A nanobody against a bacterial polyketide cyclase family protein

The starting design was a nanobody that laid its three binding loops (CDRs) and part of its framework against a largely hydrophobic surface of its target, a bacterial protein of the polyketide cyclase / dehydrase and lipid transport family. Every structure and outcome described here reflects a computed view of the interface rather than a laboratory measurement.

Target sequence: MSQSIFAQKSYDYIKYIDEVKGKRTVYTEIDINASPDAVKKIFLEFDQWFKWCKVFPKIEILSGDINDIASKPKLDLTLDFGRKNDPQKAPVNPIITVNSKKVFVWGVYNGILIKAEHVFVFEPTNEGKGTRLIHYETMKGMLSPFLMTNKVKANMAEHYNIMNQDLKNFCENRNQ

Starting nanobody: EVQLVESGGGLVQAGGSLRLSCVASGIPLRNLLVAWYRQPPGNERDWVATIVNGKEVLADSVKGRFTVSRDNAKNTLYLQMNSLEPEDTATYYCWDVWRGIWGQGTLVTVSS

The two are predicted to dock like this:
């Protein structure tokens, strides 16, 4: 099986990004000096998020099996928007819909009203010794114009950039 | 744990009015996105109304007759139904959009 055919079918980062840009999308990226496997291993250690992730200091699996997407693994997220010692549960319980070698996705799927997907892509750089983390959220459906305004997008981008930097710092400190 | 409980359904004459309530518990309503749905007898559930960012969004079939509002202090979402028609007969549900949780529903019957 050709590497180029399989790669294009599984995750065409340029095509996928271009199709999502210009919609209700918040897009961020960051370069991390650690391999994709190392970064994703740290990312999947949910019980360790309190050590690095300011935006989601706690993430728990409520039900299902993260290694079996057919089980519709469901998450409970704890948010911390800068109020010291007062984290609170997020108002959302997304399901994990993709957990592949290079892609992790959680989302909310509610008929015609909303489809929101939070996407992480772990793209290799520096001949596999580095990672470009592509981190974006898309929102579609009837309610999306009311939920993802320009002001909301700017605030979401700020928080996602904080999370990206936190993951970068944690990965690079452990990689050394 | 989030729970939604609808109330206020009943029998009403065509042309009449009825107000439904959806009481949320477990999380403040201001942190939820809750929508009204209805299921007519023998049919699928249809979206009716939502309030999002302080803005009322209504299905075309109920515009001008129904309004949706919230009272955050009472943790309650309301559906005011005016000029009711027999076609409005349905079980009315509230739905937590982000968590995928339904209430138990409240039956509205509109007689001619």
């Amino acid at each position: 099986m050709s590497q180029s055919i399989f790669a294009q079918k599984s995750y065409d980062y340029i095509k996928y990004i271009d199709e999502v840009k210009g919609k209700r999308t918040v897009y961020t990226e960051i370069d991390i000096n650690a391999s994709p496997d190392a970064v994703k291993k740290i990312f999947l250690e949910f019980d360790q998020w309190f050590k690095w992730c300011k935006v989601f200091p706690k993430i728990e699996i409520l039900s299902g099996d993260i290694n079996d997407i057919a089980s519709k693994p469901k998450l409970d997220l704890t948010l911390d928007f800068g109020r010291k010692n007062d984290p609170q549960k997020a108002p959302v319980n997304p399901i994990i819909t993709v957990n592949s070698k290079k892609v992790f996705v959680w989302g909310v799927y509610n008929g015609i009203l909303i489809k929101a997907e939070h996407v992480f892509v772990f793209e290799p750089t520096n001949e596999g010794k580095g990672t470009r983390l592509i981190h974006y959220e898309t929102m579609k459906g009837m309610l999306s114009p009311f939920l993802m305004t320009n002001k909301v997008k700017a605030n979401m981008a700020e928080h996602y950039n904080i999370m990206n930097q936190d993951l970068k710092n944690f990965c690079e400190n452990r990689n050394q | 744990e989030v729970q939604l409980v609808e109330s206020g359904g009943g029998l009403v004459q065509a042309g009449g009015s009825l107000r439904l309530s959806c009481v949320a518990s477990g999380i403040p309503l201001r942190n939820l996105l809750v929508a009204w749905y209805r299921q007519p007898p023998g049919n699928e559930r249809d979206w009716v109304a939502t309030i999002v960012n302080g803005k009322e969004v209504l299905a075309d079939s109920v515009k001008g007759r129904f309004t949706v509002s919230r009272d955050n202090a009472k943790n309650t979402l309301y559906l005011q139904m005016n000029s009711l028609e027999p076609e409005d007969t349905a079980t009315y549900y509230c739905w937590d959009v982000w968590r995928g949780i339904w209430g138990q529903g409240t039956l509205v019957t509109v007689s001619s």

Numbering is sequential along each chain. The nanobody's Leu33, Thr50, Val52, Asn53, Lys55 and Val57 gathered around target Leu143 and the helical residues Phe146 and Leu147. Framework Tyr37 and Trp47 rested on target Leu113. In CDR3, Trp95 met target Asn110, Trp98 lay among hydrophobic side chains, and Arg99 hydrogen-bonded to the backbone of target Pro91.

The first design changed Val57 to Leu in CDR2 and ranked higher. Both side chains lay against target Phe146, so the longer leucine probably improved the fit to the same aromatic ring. This became the working design.

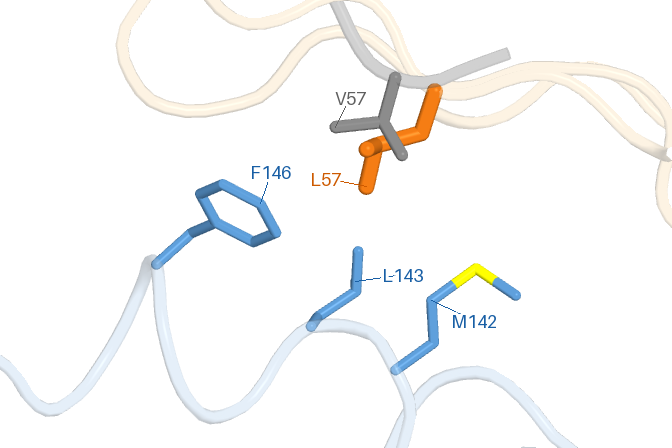
Val57 to Leu beside target Met142, Leu143 and Phe146, with the old side chain gray, the new one orange and target residues blue. These views use one predicted model apiece and draw its polar contacts as dashes; the description keeps to bonds found in a majority of the models.

Mutating Asn31 to Leu in CDR1 left the ranking about the same. A hydrogen bond to the backbone of target Gln88 gave way to packing against that residue, apparently an even exchange. Asn31 stayed.

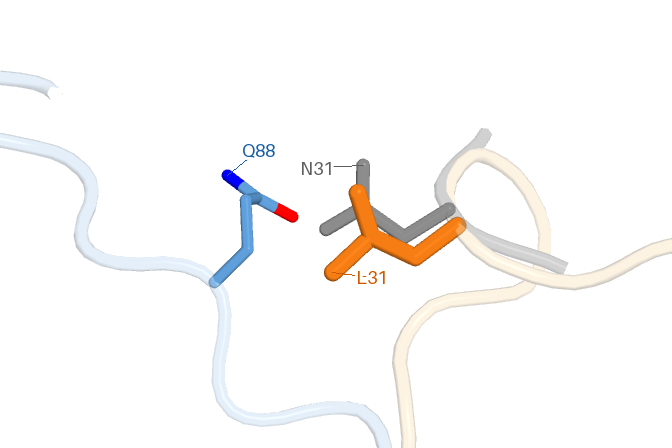
Asn31 to Leu beside target Gln88.

Thr50 to Ser together with Leu57 to Asp brought a large predicted loss. Position 50 only grazed the target before and after, but Asp57 gave up target Phe146 and merely brushed Met142. Elsewhere, Val97 reached target Asn110 and Ile27 left target Ala90. A carboxylate is costly to strip of water beside a hydrophobic patch, which makes aspartate the likelier cause, although the mutations were not separated. Neither was kept.

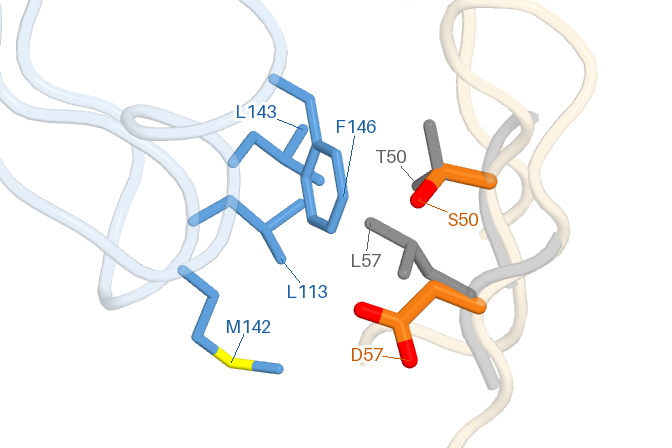
Thr50 to Ser and Leu57 to Asp, with target Leu113, Met142, Leu143 and Phe146.

A design combining Ile27 to Asn and Pro28 to Ala ranked higher. Position 27 let go of target Ala90, while position 28 moved from target Gln88 to Ala90 and Pro91. Asn31 also gained target Ala90, and Val97 and Trp98 gained target Ile114, though packing was lost between Leu33 and target Leu143 and between Arg99 and target Pro91. Removing the rigid proline may have let CDR1 resettle, but neither mutation can take the credit alone. Both joined Leu57 in the working design.

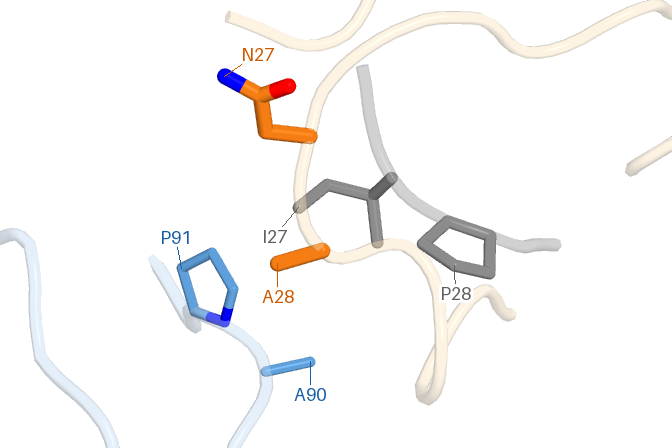
Ile27 to Asn and Pro28 to Ala near target Ala90 and Pro91, with the old binder laid onto the new pose.

With Leu57 changed to Tyr, the design ranked lower. Tyrosine kept target Phe146 and added Met142 and Leu143, but Asn53 lost its hydrogen bond to the target's Phe146 backbone, Leu33 left target Leu147, and Val97 shifted from target Ile114 to Asn110. The bulky ring seemed to make its contacts at its neighbours' expense, and leucine was retained.

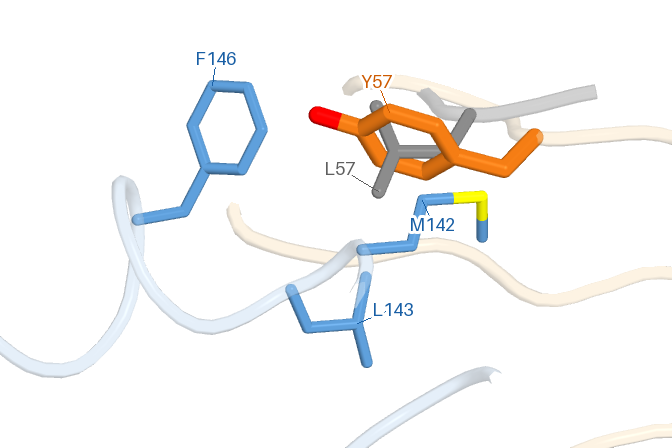
Leu57 to Tyr beside target Met142, Leu143 and Phe146.

Val52 to Asp produced a large predicted loss. Valine had nestled among target Leu143, Phe146 and Leu147, whereas the mutant could not be placed on the target with confidence. Its contacts were therefore unknown, but a charge in the middle of that hydrophobic cluster was a plausible cause. Val52 remained.

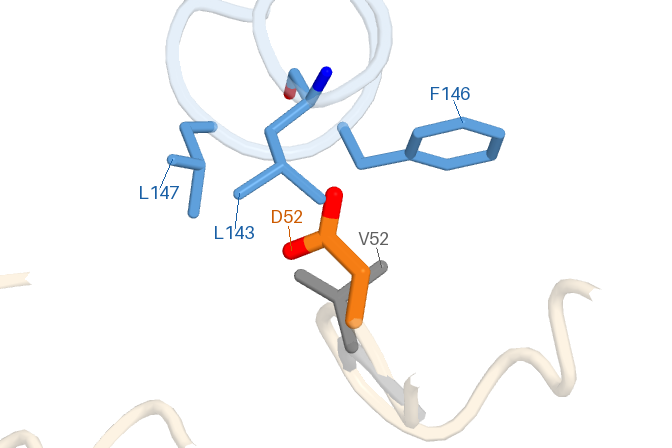
Val52 to Asp near target Leu143, Phe146 and Leu147, with the variant laid onto the earlier design's pose.

Shortening Leu57 to Ala lowered the ranking and was not adopted. Alanine made no lasting contact with the target, its methyl group presumably too short to reach Phe146 as leucine had.

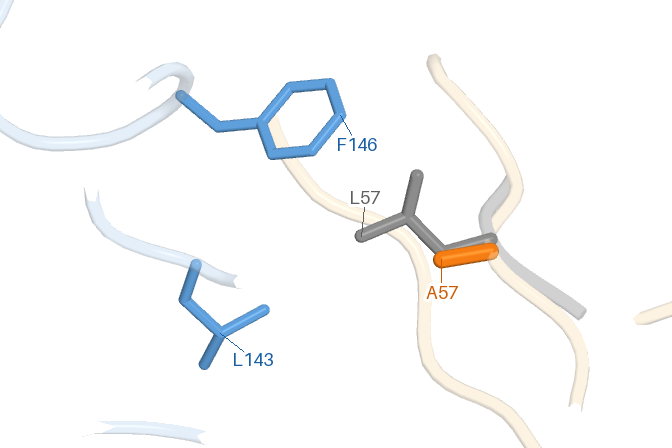
Leu57 to Ala beside target Leu143 and Phe146.

Asn31 to Lys made no appreciable difference. Asparagine had touched target Ala90 and hydrogen-bonded to the Pro91 backbone, while lysine only skimmed that strand, and Ala28 lost its contacts there too. New packing of Trp98 on target Ala116 and Arg99 on target Pro91 may have compensated, while Val97 traded target Ile114 for Asn110. The working design was unchanged.

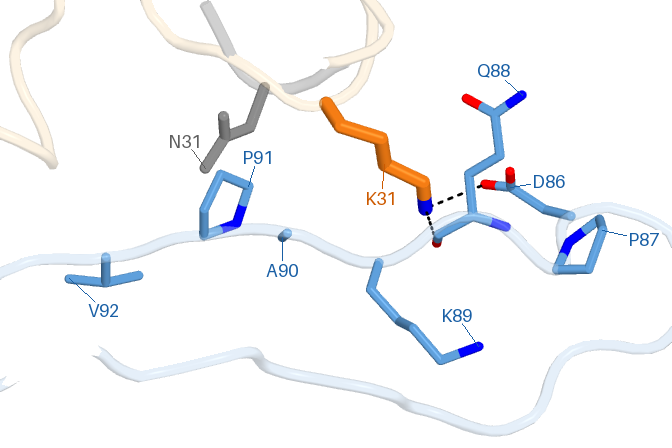
Asn31 to Lys alongside target residues Asp86 through Val92.

The design carrying Ala28 to Leu ranked about level with the working design and did not replace it. Alanine had rested on target Ala90 and Pro91, and leucine found no stable partner, which suggested that those contacts were dispensable.

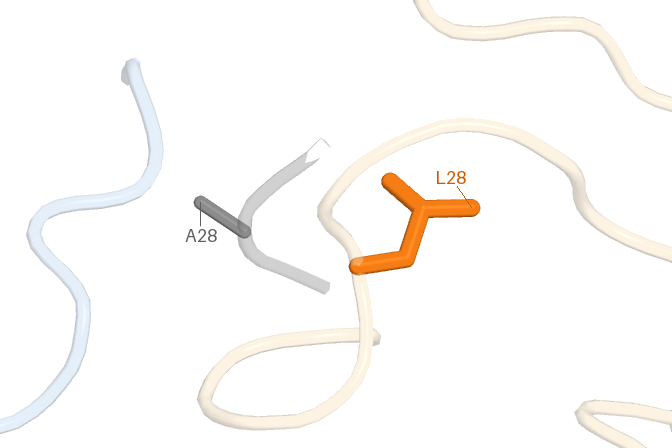
Ala28 to Leu, with the old binder laid onto the new pose and no target residue close enough to draw.

Changing Leu57 to Pro gave a predicted loss and was set aside. Contact with target Phe146 disappeared, and Val97 left target Ile114, although Thr50 gained target Leu143. As with alanine, the missing packing was a likely reason, and proline may also have strained the backbone.

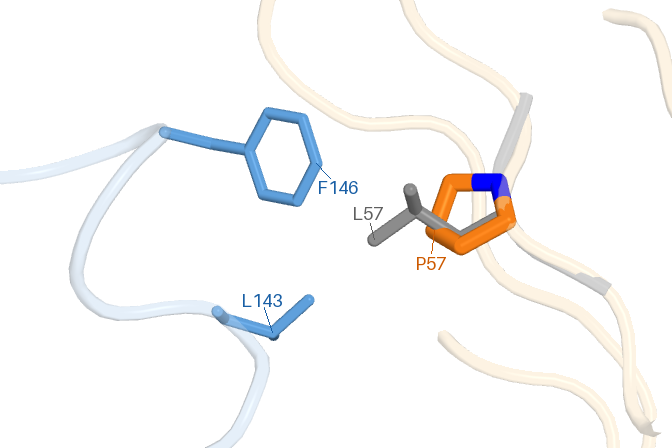
Leu57 to Pro beside target Leu143 and Phe146.

Lys55 to Gly, paired with Val97 to Thr, ranked lower. Glycine removed a side chain that had lain against target Phe146, probably through its hydrocarbon stem. Valine had packed against target Ile114 and Leu143, whereas the more polar threonine only grazed Val108 and Ile114. Either loss of nonpolar contact could have been responsible, and both mutations were dropped.

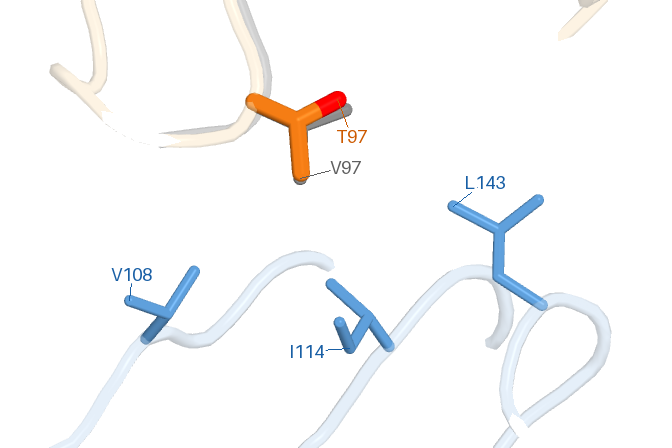
Val97 to Thr near target Val108, Ile114 and Leu143.

Enlarging Ala35 to Leu led to a predicted loss. A glancing contact with target Leu113 became full packing, but Ala28 parted from target Ala90 and Val97 from target Ile114. The added bulk may have nudged the nanobody out of position, and alanine was kept.

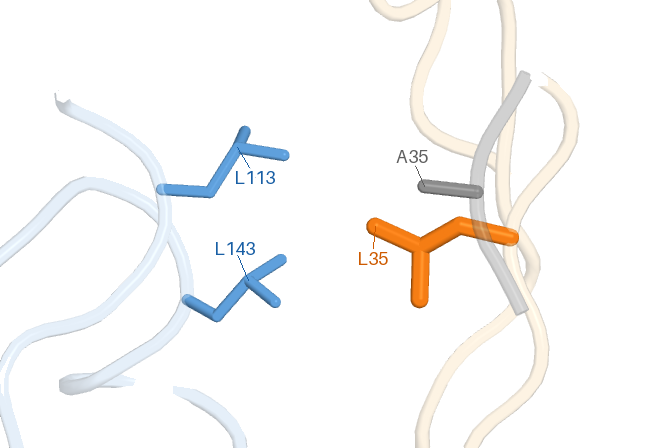
Ala35 to Leu near target Leu113 and Leu143.

A design with Asn31 to Ile and Val52 to Met ranked far lower and was discarded. Ile31 still touched target Ala90 but lacked the hydrogen bond to Pro91, and Met52 met the same target residues as valine had. Leu33 slid from target Leu147 to Leu143, Ala28 left target Ala90 and Pro91, and Trp95 and Val97 made new interactions with target Asn110. These shifts did not readily explain so large a loss. Since position 31 had tolerated leucine and lysine, crowding by methionine was a reasonable but untested explanation.

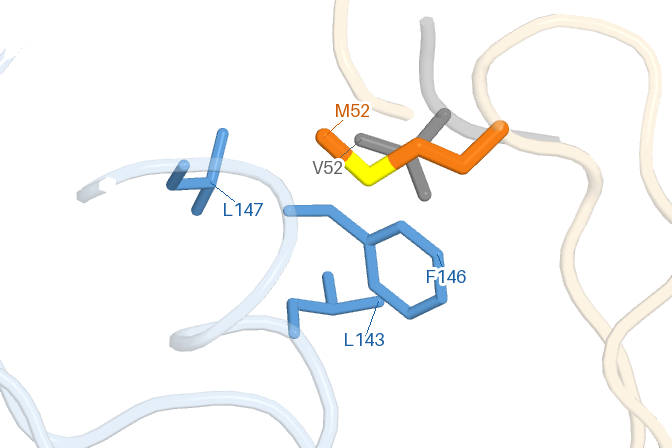
Val52 to Met beside target Leu143, Phe146 and Leu147.

Combining Ala28 to Leu with Asn31 to Ser resulted in a predicted loss. The two positions gave up their packing on target Ala90 and Pro91 and the hydrogen bond to the Pro91 backbone, leaving only light touches on Gln88 and Ala90. Val97 also left target Ile114. Because Leu28 alone had been neutral, the cost probably came from serine or from the combination. Neither was carried forward.

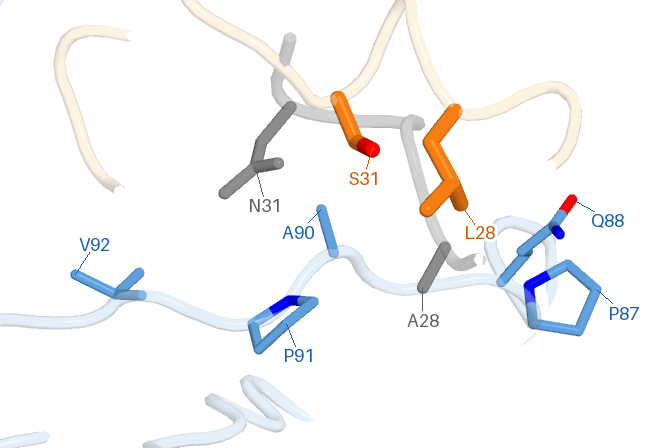
Ala28 to Leu and Asn31 to Ser, with target Pro87, Gln88, Ala90, Pro91 and Val92.

When Ala28 was changed to Phe, the design ranked lower and was not retained. The ring kept contact with target Pro91 and exchanged Ala90 for Lys89. The contacts offered no clear reason, though a rigid ring may have been harder to accommodate than leucine.

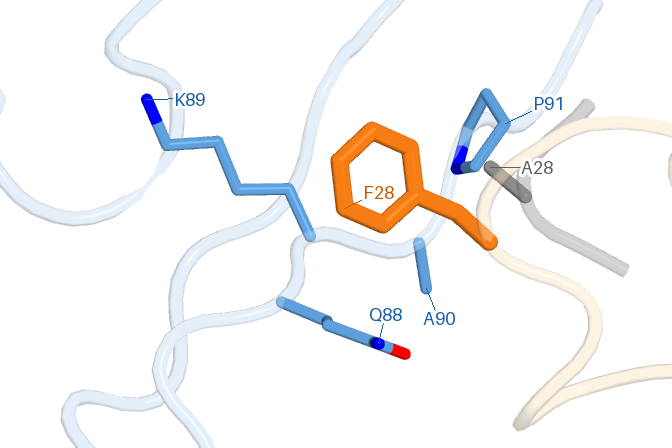
Ala28 to Phe beside target Gln88, Lys89, Ala90 and Pro91.

Trp95 to His in CDR3 gave a predicted gain. Tryptophan had simply lain against target Asn110, but histidine hydrogen-bonded to it, as now did the backbone of Val97. The smaller, more polar ring probably suited this amide among the target's hydrophobic residues. CDR1 also adjusted: Asn31 moved from target Ala90 to Lys89, Leu32 gained target Pro91, and Ala28 lost its packing. The mutation entered the working design.

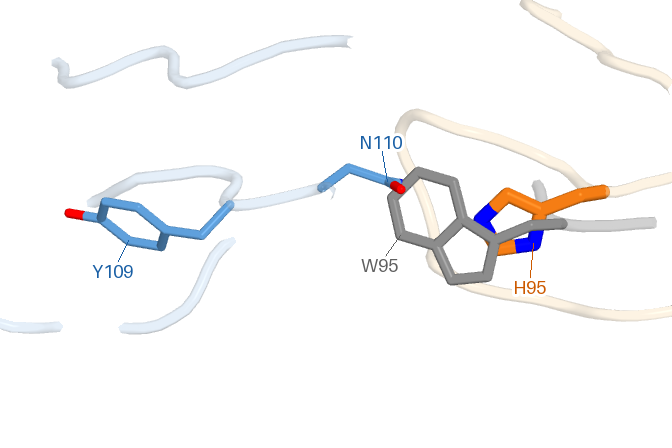
Trp95 to His beside target Tyr109 and Asn110.

That design was the best overall, carrying Ile27 to Asn, Pro28 to Ala, Val57 to Leu and Trp95 to His. It ranked far higher than the starting nanobody, and its interface was predicted with confidence.

Final nanobody: EVQLVESGGGLVQAGGSLRLSCVASGNALRNLLVAWYRQPPGNERDWVATIVNGKELLADSVKGRFTVSRDNAKNTLYLQMNSLEPEDTATYYCHDVWRGIWGQGTLVTVSS

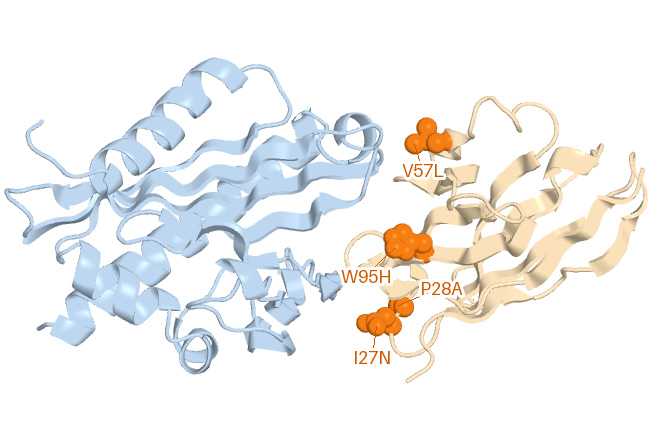
The whole final complex, with the target pale blue, the binder pale orange and side chains that differ from the start as orange spheres.

Against this target, the predictions favored moderately sized aliphatic side chains around Leu143, Phe146 and Leu147. The nanobody supplied Leu33, Val52 and Leu57, supported by packing from Lys55 and a hydrogen bond from Asn53. At position 57, leucine outranked valine, alanine, proline and tyrosine. Every large predicted loss involved either replacing Val52 or placing aspartate at 57, although only Asp52 was tried alone.

The favored design also offered target Asn110 hydrogen bonds from His95 and the Val97 backbone. Trp98 lay among target Val92, Val108, Ile114, Ala116, Met139 and Leu147, Tyr37 and Trp47 covered target Leu113, Arg99 ran along target Pro91 to Asn93, and Arg30 formed a salt bridge with target Asp86, though these nanobody side chains were never varied. In CDR1, the predictions preferred Asn27 with Ala28 and tolerated some single changes at 28 and 31, but disfavored phenylalanine at 28 and leucine at 35. Overall, they favored matching the size and polarity of each target patch over adding bulk to touch more of it.